Designing a minibinder against a Deinococcus receiver domain

A binder at this site had to cover a largely nonpolar helical surface while accommodating the charges around it. The target, a cyclic-phosphate processing receiver domain-containing protein from Deinococcus, presented valines, glycines and aromatic rings alongside arginines and acidic side chains. All structures and outcomes here were computed, so each change in binding is a prediction rather than a measurement.

Target sequence: MSGWKLFVDDERDPAFLVHLRAAGERVDADGPWVVARTQSAAEALIRARGLPDVISFDHDYGPPECGDGHGLARWLVEQDLDGAVDLLQLRYQVHSRNPVGAANIRGVLDGYVAFKRRP

Starting binder, 86 residues: MSAEEIRRRFREAVREFKEEMAERGAEATDQQAADYVFGNLGMSLAGELALISRARGRRPLEAYNKLEELDFEEKIEQFVRVVKAR

Predicted complex (target, then binder):
Amino acid sequence: MSGWKLFVDDERDPAFLVHLRAAGERVDADGPWVVARTQSAAEALIRARGLPDVISFDHDYGPPECGDGHGLARWLVEQDLDGAVDLLQLRYQVHSRNPVGAANIRGVLDGYVAFKRRP
Amino acid sequence: MSAEEIRRRFREAVREFKEEMAERGAEATDQQAADYVFGNLGMSLAGELALISRARGRRPLEAYNKLEELDFEEKIEQFVRVVKAR
């Protein structure tokens, strides 16, 4: 719908996704990707442009003031609860190499989407 | 459900998460596991929490947004409060 994809990572670029797909991971590596280097930058882009078609999450954004992917996921849930976005329309993936952080991001988003789908 | 039963279920979920991560070669701290348990179990209740928060004049998910400031035992007690507020 929006026609853009968001890649959030403090160090890597979307070319990393091409490497992951070549290594056999099931990821969307096709652009066009907009890059955010912090949680607050990702939030600003979403506020300005609406929800992207895909978000590709890293978990660790370096120093604490840059936030993390878990915080971004919780912020997205808050936006849905406020009626600003519809997370049923969001596709996401986690390209983080931190399996605990990746599980936290998926836990938040999948748990909330499961709640929204309850009869 | 009693507060004691909620605490037991929370601690069990924490152990299960840590075991799952260990099987994948990752060591999760108690804090990381507690955050996951909150996200997985608590966020499925997020709609009800939003209603409770709004009725109290608070931001949705305020309880979740402060988790980083809580130690492990405080996270358990916060989870008990969230579950019982349903």

A script chose the substitutions, all of them in the binder. Each variant was built on the running best, initially the starting design, and compared with it.

1. N40R replaced a helix 2 asparagine that grazed target G107 and G111. The substitution was predicted to be neutral and was not kept. The arginine packed on target G107 and formed a salt bridge with D110, a pairing perhaps too exposed to add much.

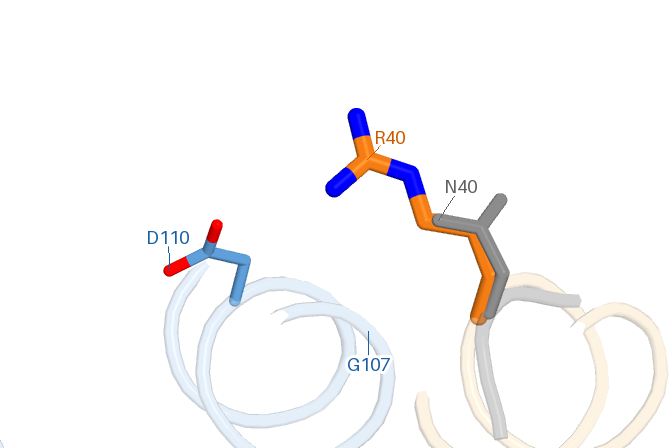
N40R beside target G107 and D110, with the old side chain gray, the new one orange and target residues blue. Each close-up shows one of several predicted models, with close polar atoms joined by dashes; the description keeps to bonds found in a majority of the models.

2. E68L removed a helix 3 glutamate that paired with target R74 but lay near target D68. It ranked about the same, leaving the running best unchanged. Leucine packed on target R74, and binder E48 gained a salt bridge with target R118. Losing an attraction and a repulsion together may have evened out.

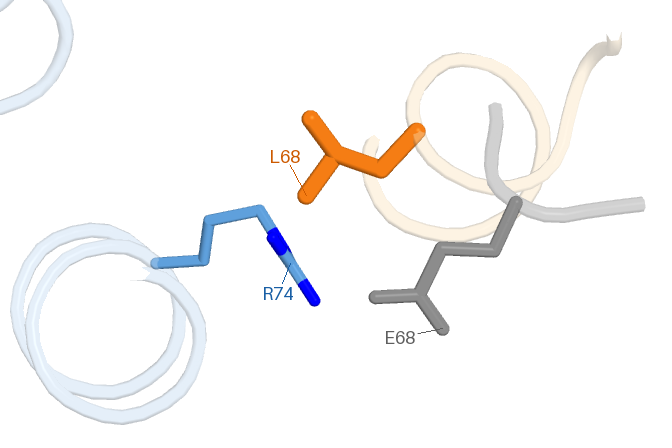
E68L near target R74, with the old binder laid onto the new pose.

3. Y36E+R59K changed a helix 2 tyrosine resting on target A103 and N104, and a loop arginine paired with target E78. The pair was predicted to be harmful and was dropped. No reliable pose emerged. Trading a packed ring for a charge was a plausible cause, though neither substitution was tested alone.

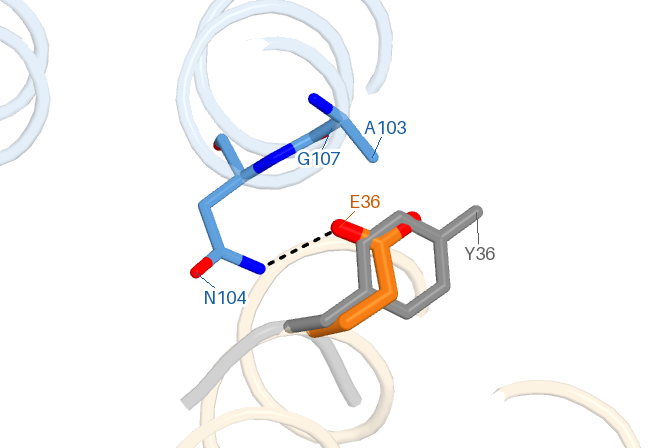
Y36E with target A103, N104 and G107.

4. A46Y+E48W put large rings on helix 2, where the alanine had packed on target Y112 and the glutamate had brushed F115. This variant ranked worse and was discarded. It could not be placed confidently on the target, possibly because one or both rings lacked room.

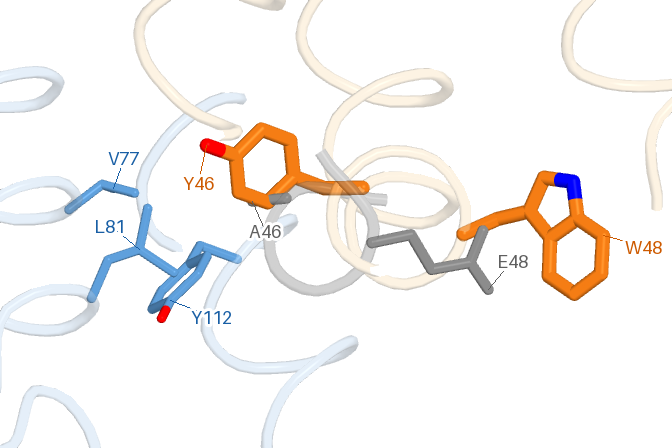
A46Y+E48W with target V77, L81 and Y112.

5. M43F exchanged the helix 2 methionine lying on target V77, V108 and Y112. The change was predicted to be harmless but brought no gain, so methionine stayed. The ring kept both valines and reached target R74 instead of Y112, while binder L61 lost its packing on target E78.

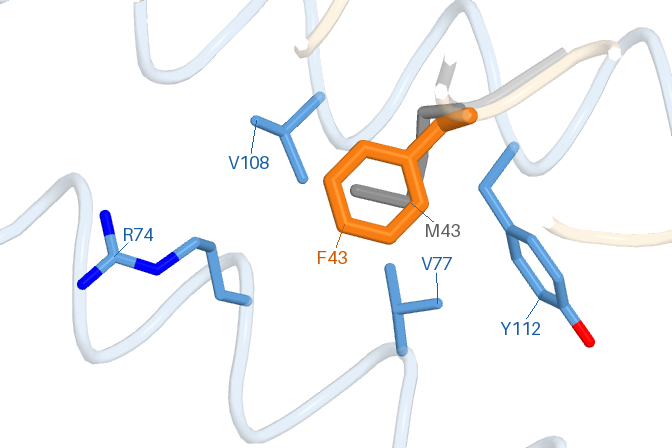
M43F among target R74, V77, V108 and Y112.

6. D35N+N40R+S44Q altered helix 2 residues with only glancing contacts: D35 with target H70 and N104, N40 with target G107 and G111, and S44 with target G111, F115 and R118. Predicted to be beneficial, the combination became the running best. R40 again paired with target D110, while N35 and Q44 touched only lightly. Binder L61 gained contacts with target R74 and E78, and binder E68 hydrogen-bonded to target H70. Since N40R alone had been neutral, the gain probably needed at least one of the other substitutions.

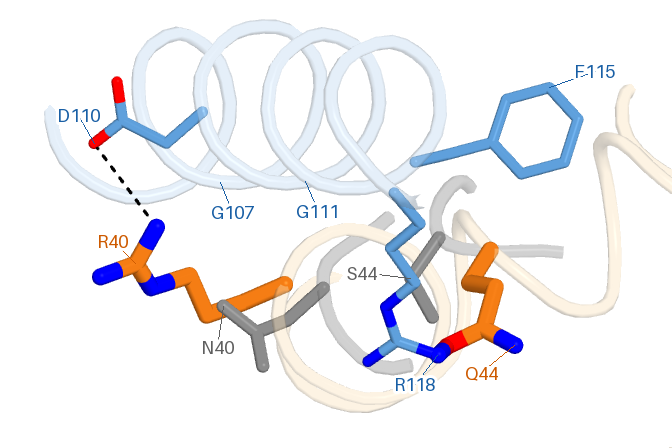
S44Q and N40R with target G107, D110, G111, F115 and R118.

7. E68L was tried again, now removing a hydrogen bond to target H70 as well as the salt bridge with R74. This time it ranked better and was carried forward. Leucine packed on target R74 as in variant 2, so the benefit apparently depended on the surrounding substitutions, in a way the contacts did not explain.

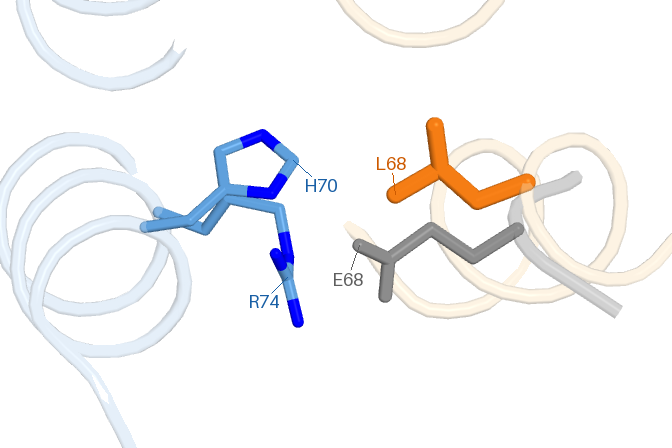
E68L beside target H70 and R74.

8. Q44K replaced the glutamine whose backbone now hydrogen-bonded to target R118. Lysine was predicted to destabilize the complex and was rejected. It packed on target F115, but binder A46 lost target Y112 and F115, and binder R59 lost its packing on target E78. A positive charge near target R118 may have displaced the helix.

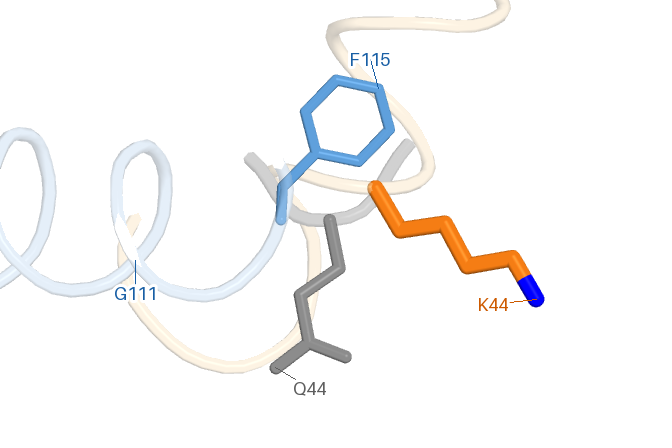
Q44K with target G111 and F115.

9. R86M changed the binder's C-terminal arginine, which sat near the like charge of target R118. The variant ranked worse, and arginine remained. Methionine made no lasting contact; binder Q44 gained target G111 while binder A46 lost target F115. Removing a repulsion might have been expected to help, and the contacts offered no clear explanation.

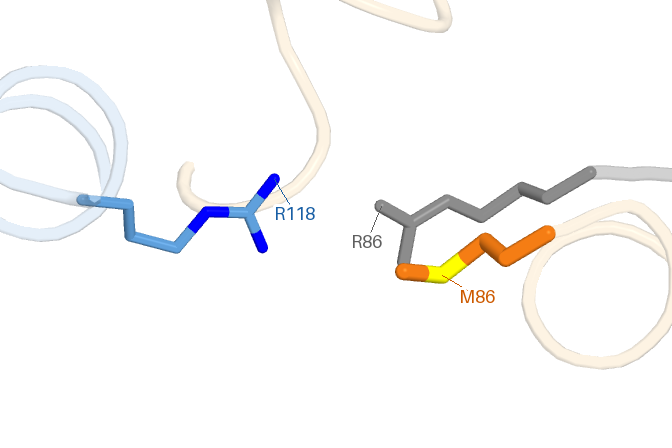
R86M near target R118.

10. R81E reversed a charge on helix 4, at a position with no stable target contact. The reversal was predicted to be neutral and was not adopted. Glutamate likewise stayed clear of the target.

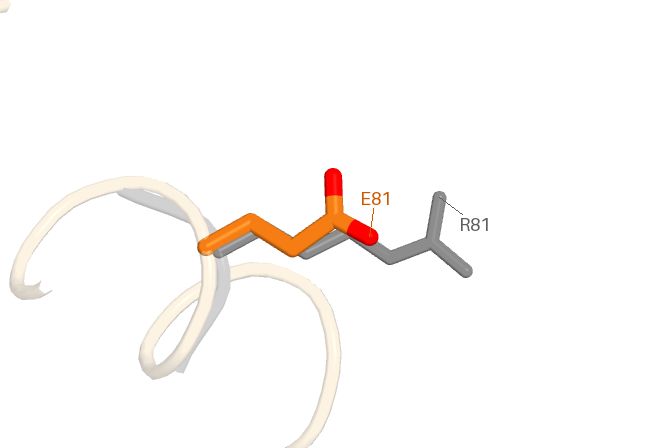
R81E, with no target residue near enough to draw.

11. M43F was revisited, with the methionine now packed on target V77, V108, G111 and Y112. Here it was predicted to be deleterious and was set aside. The ring missed target G111, and the bond from binder Q44 to target R118 and the packing of binder A50 on target L81 disappeared, although binder A26 reached target P99. A rigid ring, no better than methionine in variant 5, may have suited this closer fit less well.

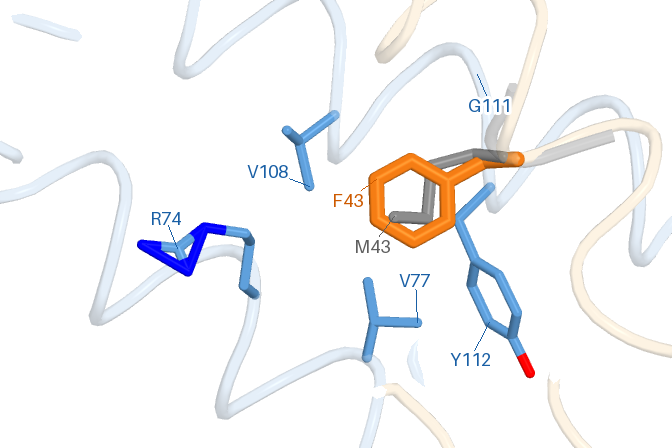
M43F among target R74, V77, V108, G111 and Y112.

12. G47M added a side chain where helix 2 just brushed target F115. It ranked far worse, so glycine was retained. Methionine reached target L81, Y112 and F115, but binder A46 lost both aromatic partners and binder Q44 lost its bond to target R118. The added bulk probably wedged the helix away.

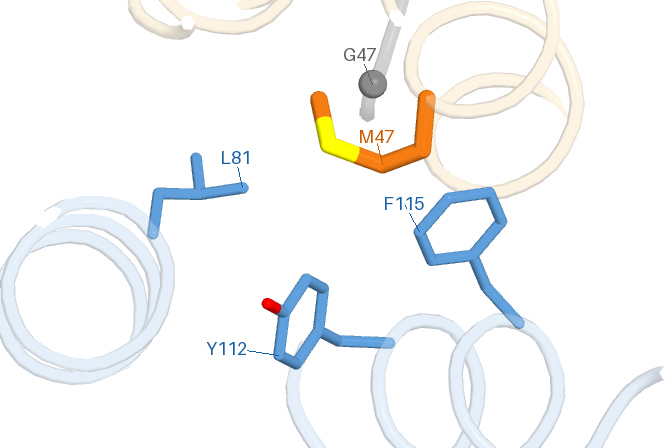
G47M against target L81, Y112 and F115.

13. R59W+L68E removed the arginine that packed on and paired with target E78, and the leucine lying on target R74. The prediction was strongly harmful, and neither was kept. Neither new residue held a target contact. Binder R58 and Y64 found new partners, but binder Q44, A46 and R54 lost interactions, suggesting a shifted pose. L68E undid an earlier gain, so tryptophan could not take all the blame.

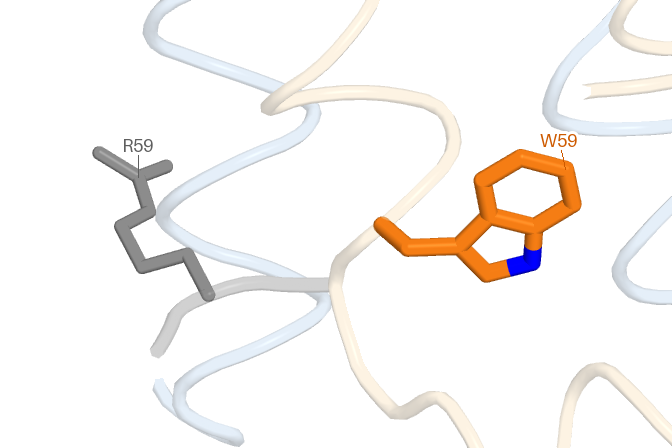
R59W, with the old binder laid onto the new pose and no target residue near enough to draw.

14. F17K+M21H+N35Q changed helix 1 residues covering target V100 and A103 (F17) and target P99 and V100 (M21), plus an asparagine grazing target N104. The set ranked far worse and was abandoned. No trustworthy pose was found. Polar groups over a nonpolar patch were the likeliest cause, though the individual effects were not separated.

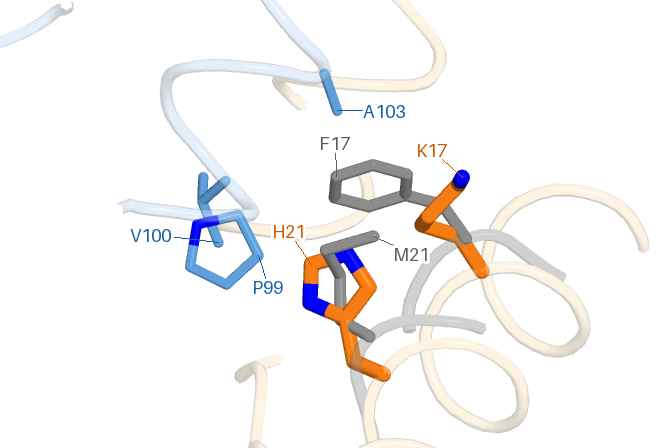
M21H and F17K with target P99, V100 and A103.

15. F38L shrank a helix 2 residue that had no persistent target contact. It was predicted to stabilize the complex greatly and became the running best. Leucine made no such contact either, leaving the gain unexplained by the interface. Better packing within the binder was one possibility.

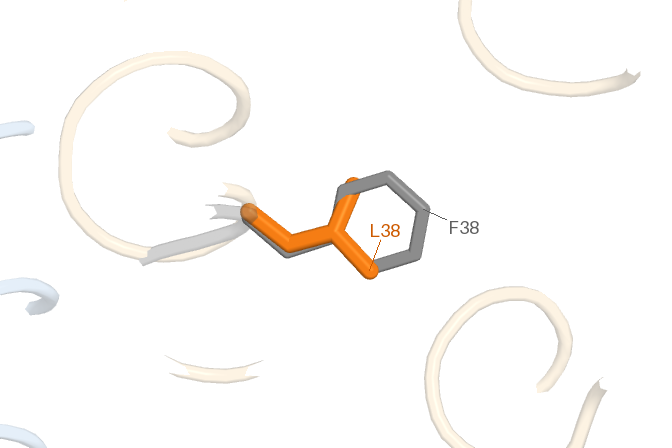
F38L, with no target residue close enough to show.

16. N65D+R81E combined replacement of a helix 3 asparagine, hydrogen-bonded to target R74, with the earlier charge reversal away from the interface. The pair was predicted to be helpful, and both were carried forward. D65 formed a salt bridge with target R74, binder Q44 gained packing on target G111, and E81 still made no steady contact. The salt bridge was the likelier source, as R81E had been neutral on an earlier design, but N65D was never tested alone.

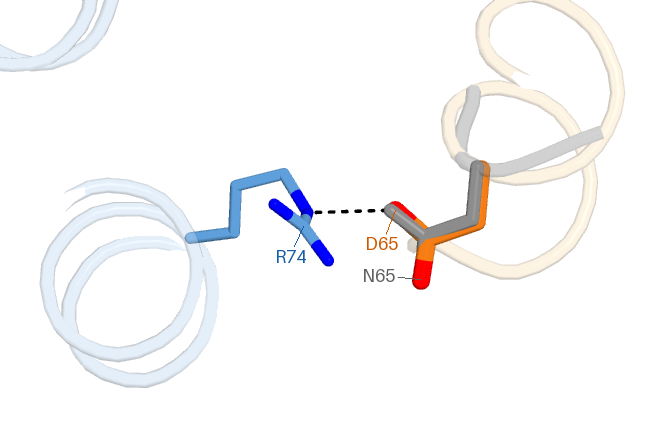
N65D beside target R74.

17. G39L enlarged a helix 2 glycine that lightly touched target G107, V108 and G111. Predicted to be severely deleterious, it was rejected. Leucine packed on target H70, N104, G107 and V108, and binder A26 reached target P99. However, binder Y36 lost its backbone hydrogen bond to target N104, and binder Q44 left target G111 and A114. The helices probably needed glycine to approach closely.

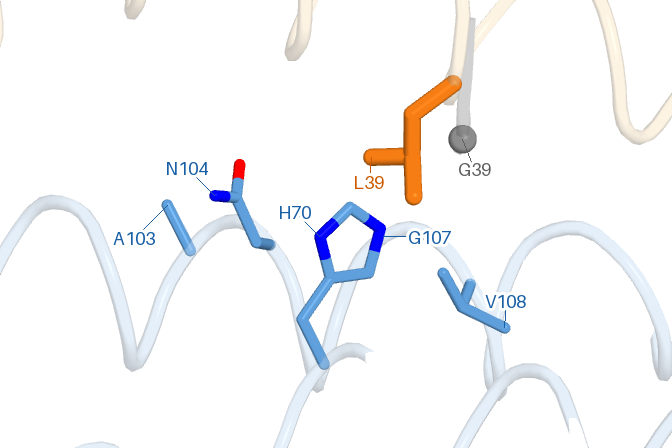
G39L with target H70, A103, N104, G107 and V108.

18. R54W replaced a helix 2 arginine that hydrogen-bonded to the backbone of target L81 and paired with D82. The ranking stayed about the same, as did the running best. Tryptophan only skimmed those residues, suggesting that the polar bonds at this edge contributed little.

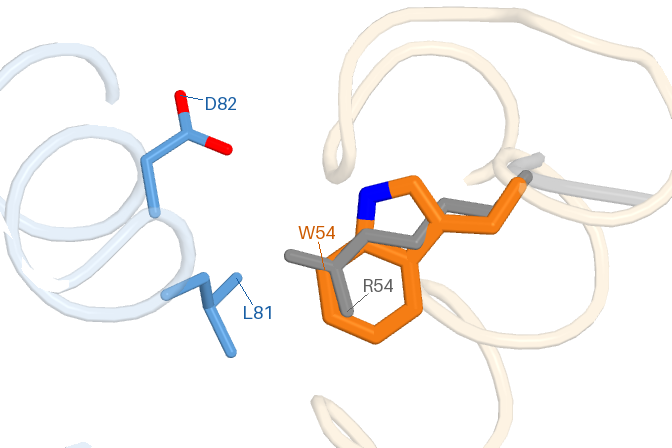
R54W near target L81 and D82.

19. M43K put a charge in place of the methionine seated on target V77, V108, G111 and Y112. It was predicted to destabilize the complex markedly and was discarded. Lysine packed on target F115 instead, binder Q44 and A46 lost packing, and binder A28 gained target V100. The charge presumably could not be buried in that nonpolar patch.

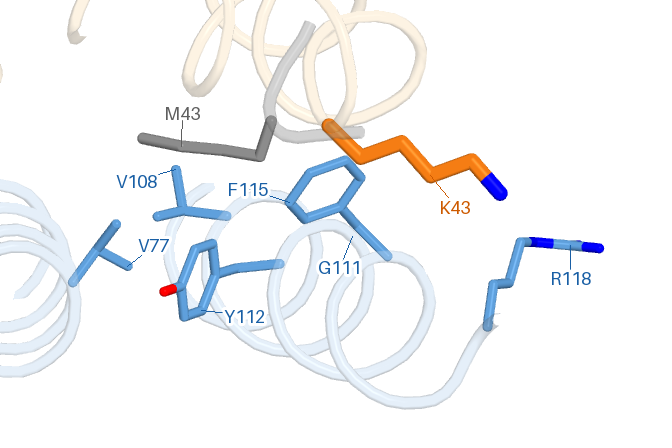
M43K with target V77, V108, G111, Y112, F115 and R118.

The overall best was variant 16, carrying D35N+F38L+N40R+S44Q+N65D+E68L+R81E. It ranked far better than the start, with a confidently predicted interface.

Final sequence: MSAEEIRRRFREAVREFKEEMAERGAEATDQQAANYVLGRLGMQLAGELALISRARGRRPLEAYDKLLELDFEEKIEQFVEVVKAR

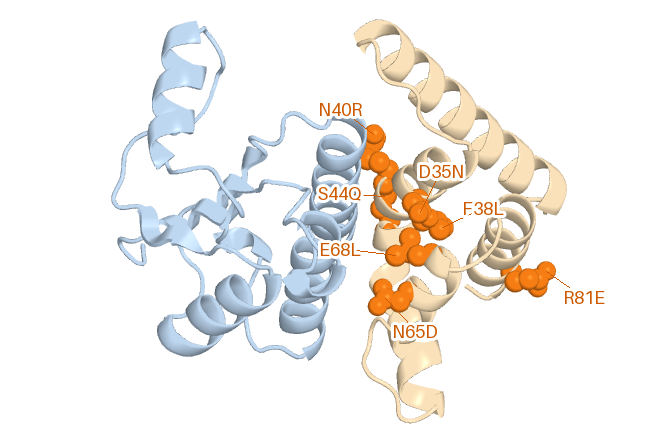
The final complex, with the target pale blue, the binder pale orange and side chains that differ from the start as orange spheres.

The predictions favored a close nonpolar fit. Binder M43 suited target V77, V108, G111 and Y112, where phenylalanine was at best neutral and lysine much worse. Binder F17, M21 and Y36 covered the target patch at P99, V100, A103 and N104, while binder A46, A50, P60 and L61 lined the surface from target Y112 and F115 to V77 and L81. Around this core, the favored design set binder D65 and L68 against target R74, and binder R59 against target E78. The predictions also preferred leucine at binder position 38 and arginine at 86, for reasons the contacts did not reveal. They disfavored bulk at binder G39 and G47, lysine at 44, and variants that made the nonpolar contacts polar. New contacts were a poor trade when they came at the expense of helix 2's existing fit.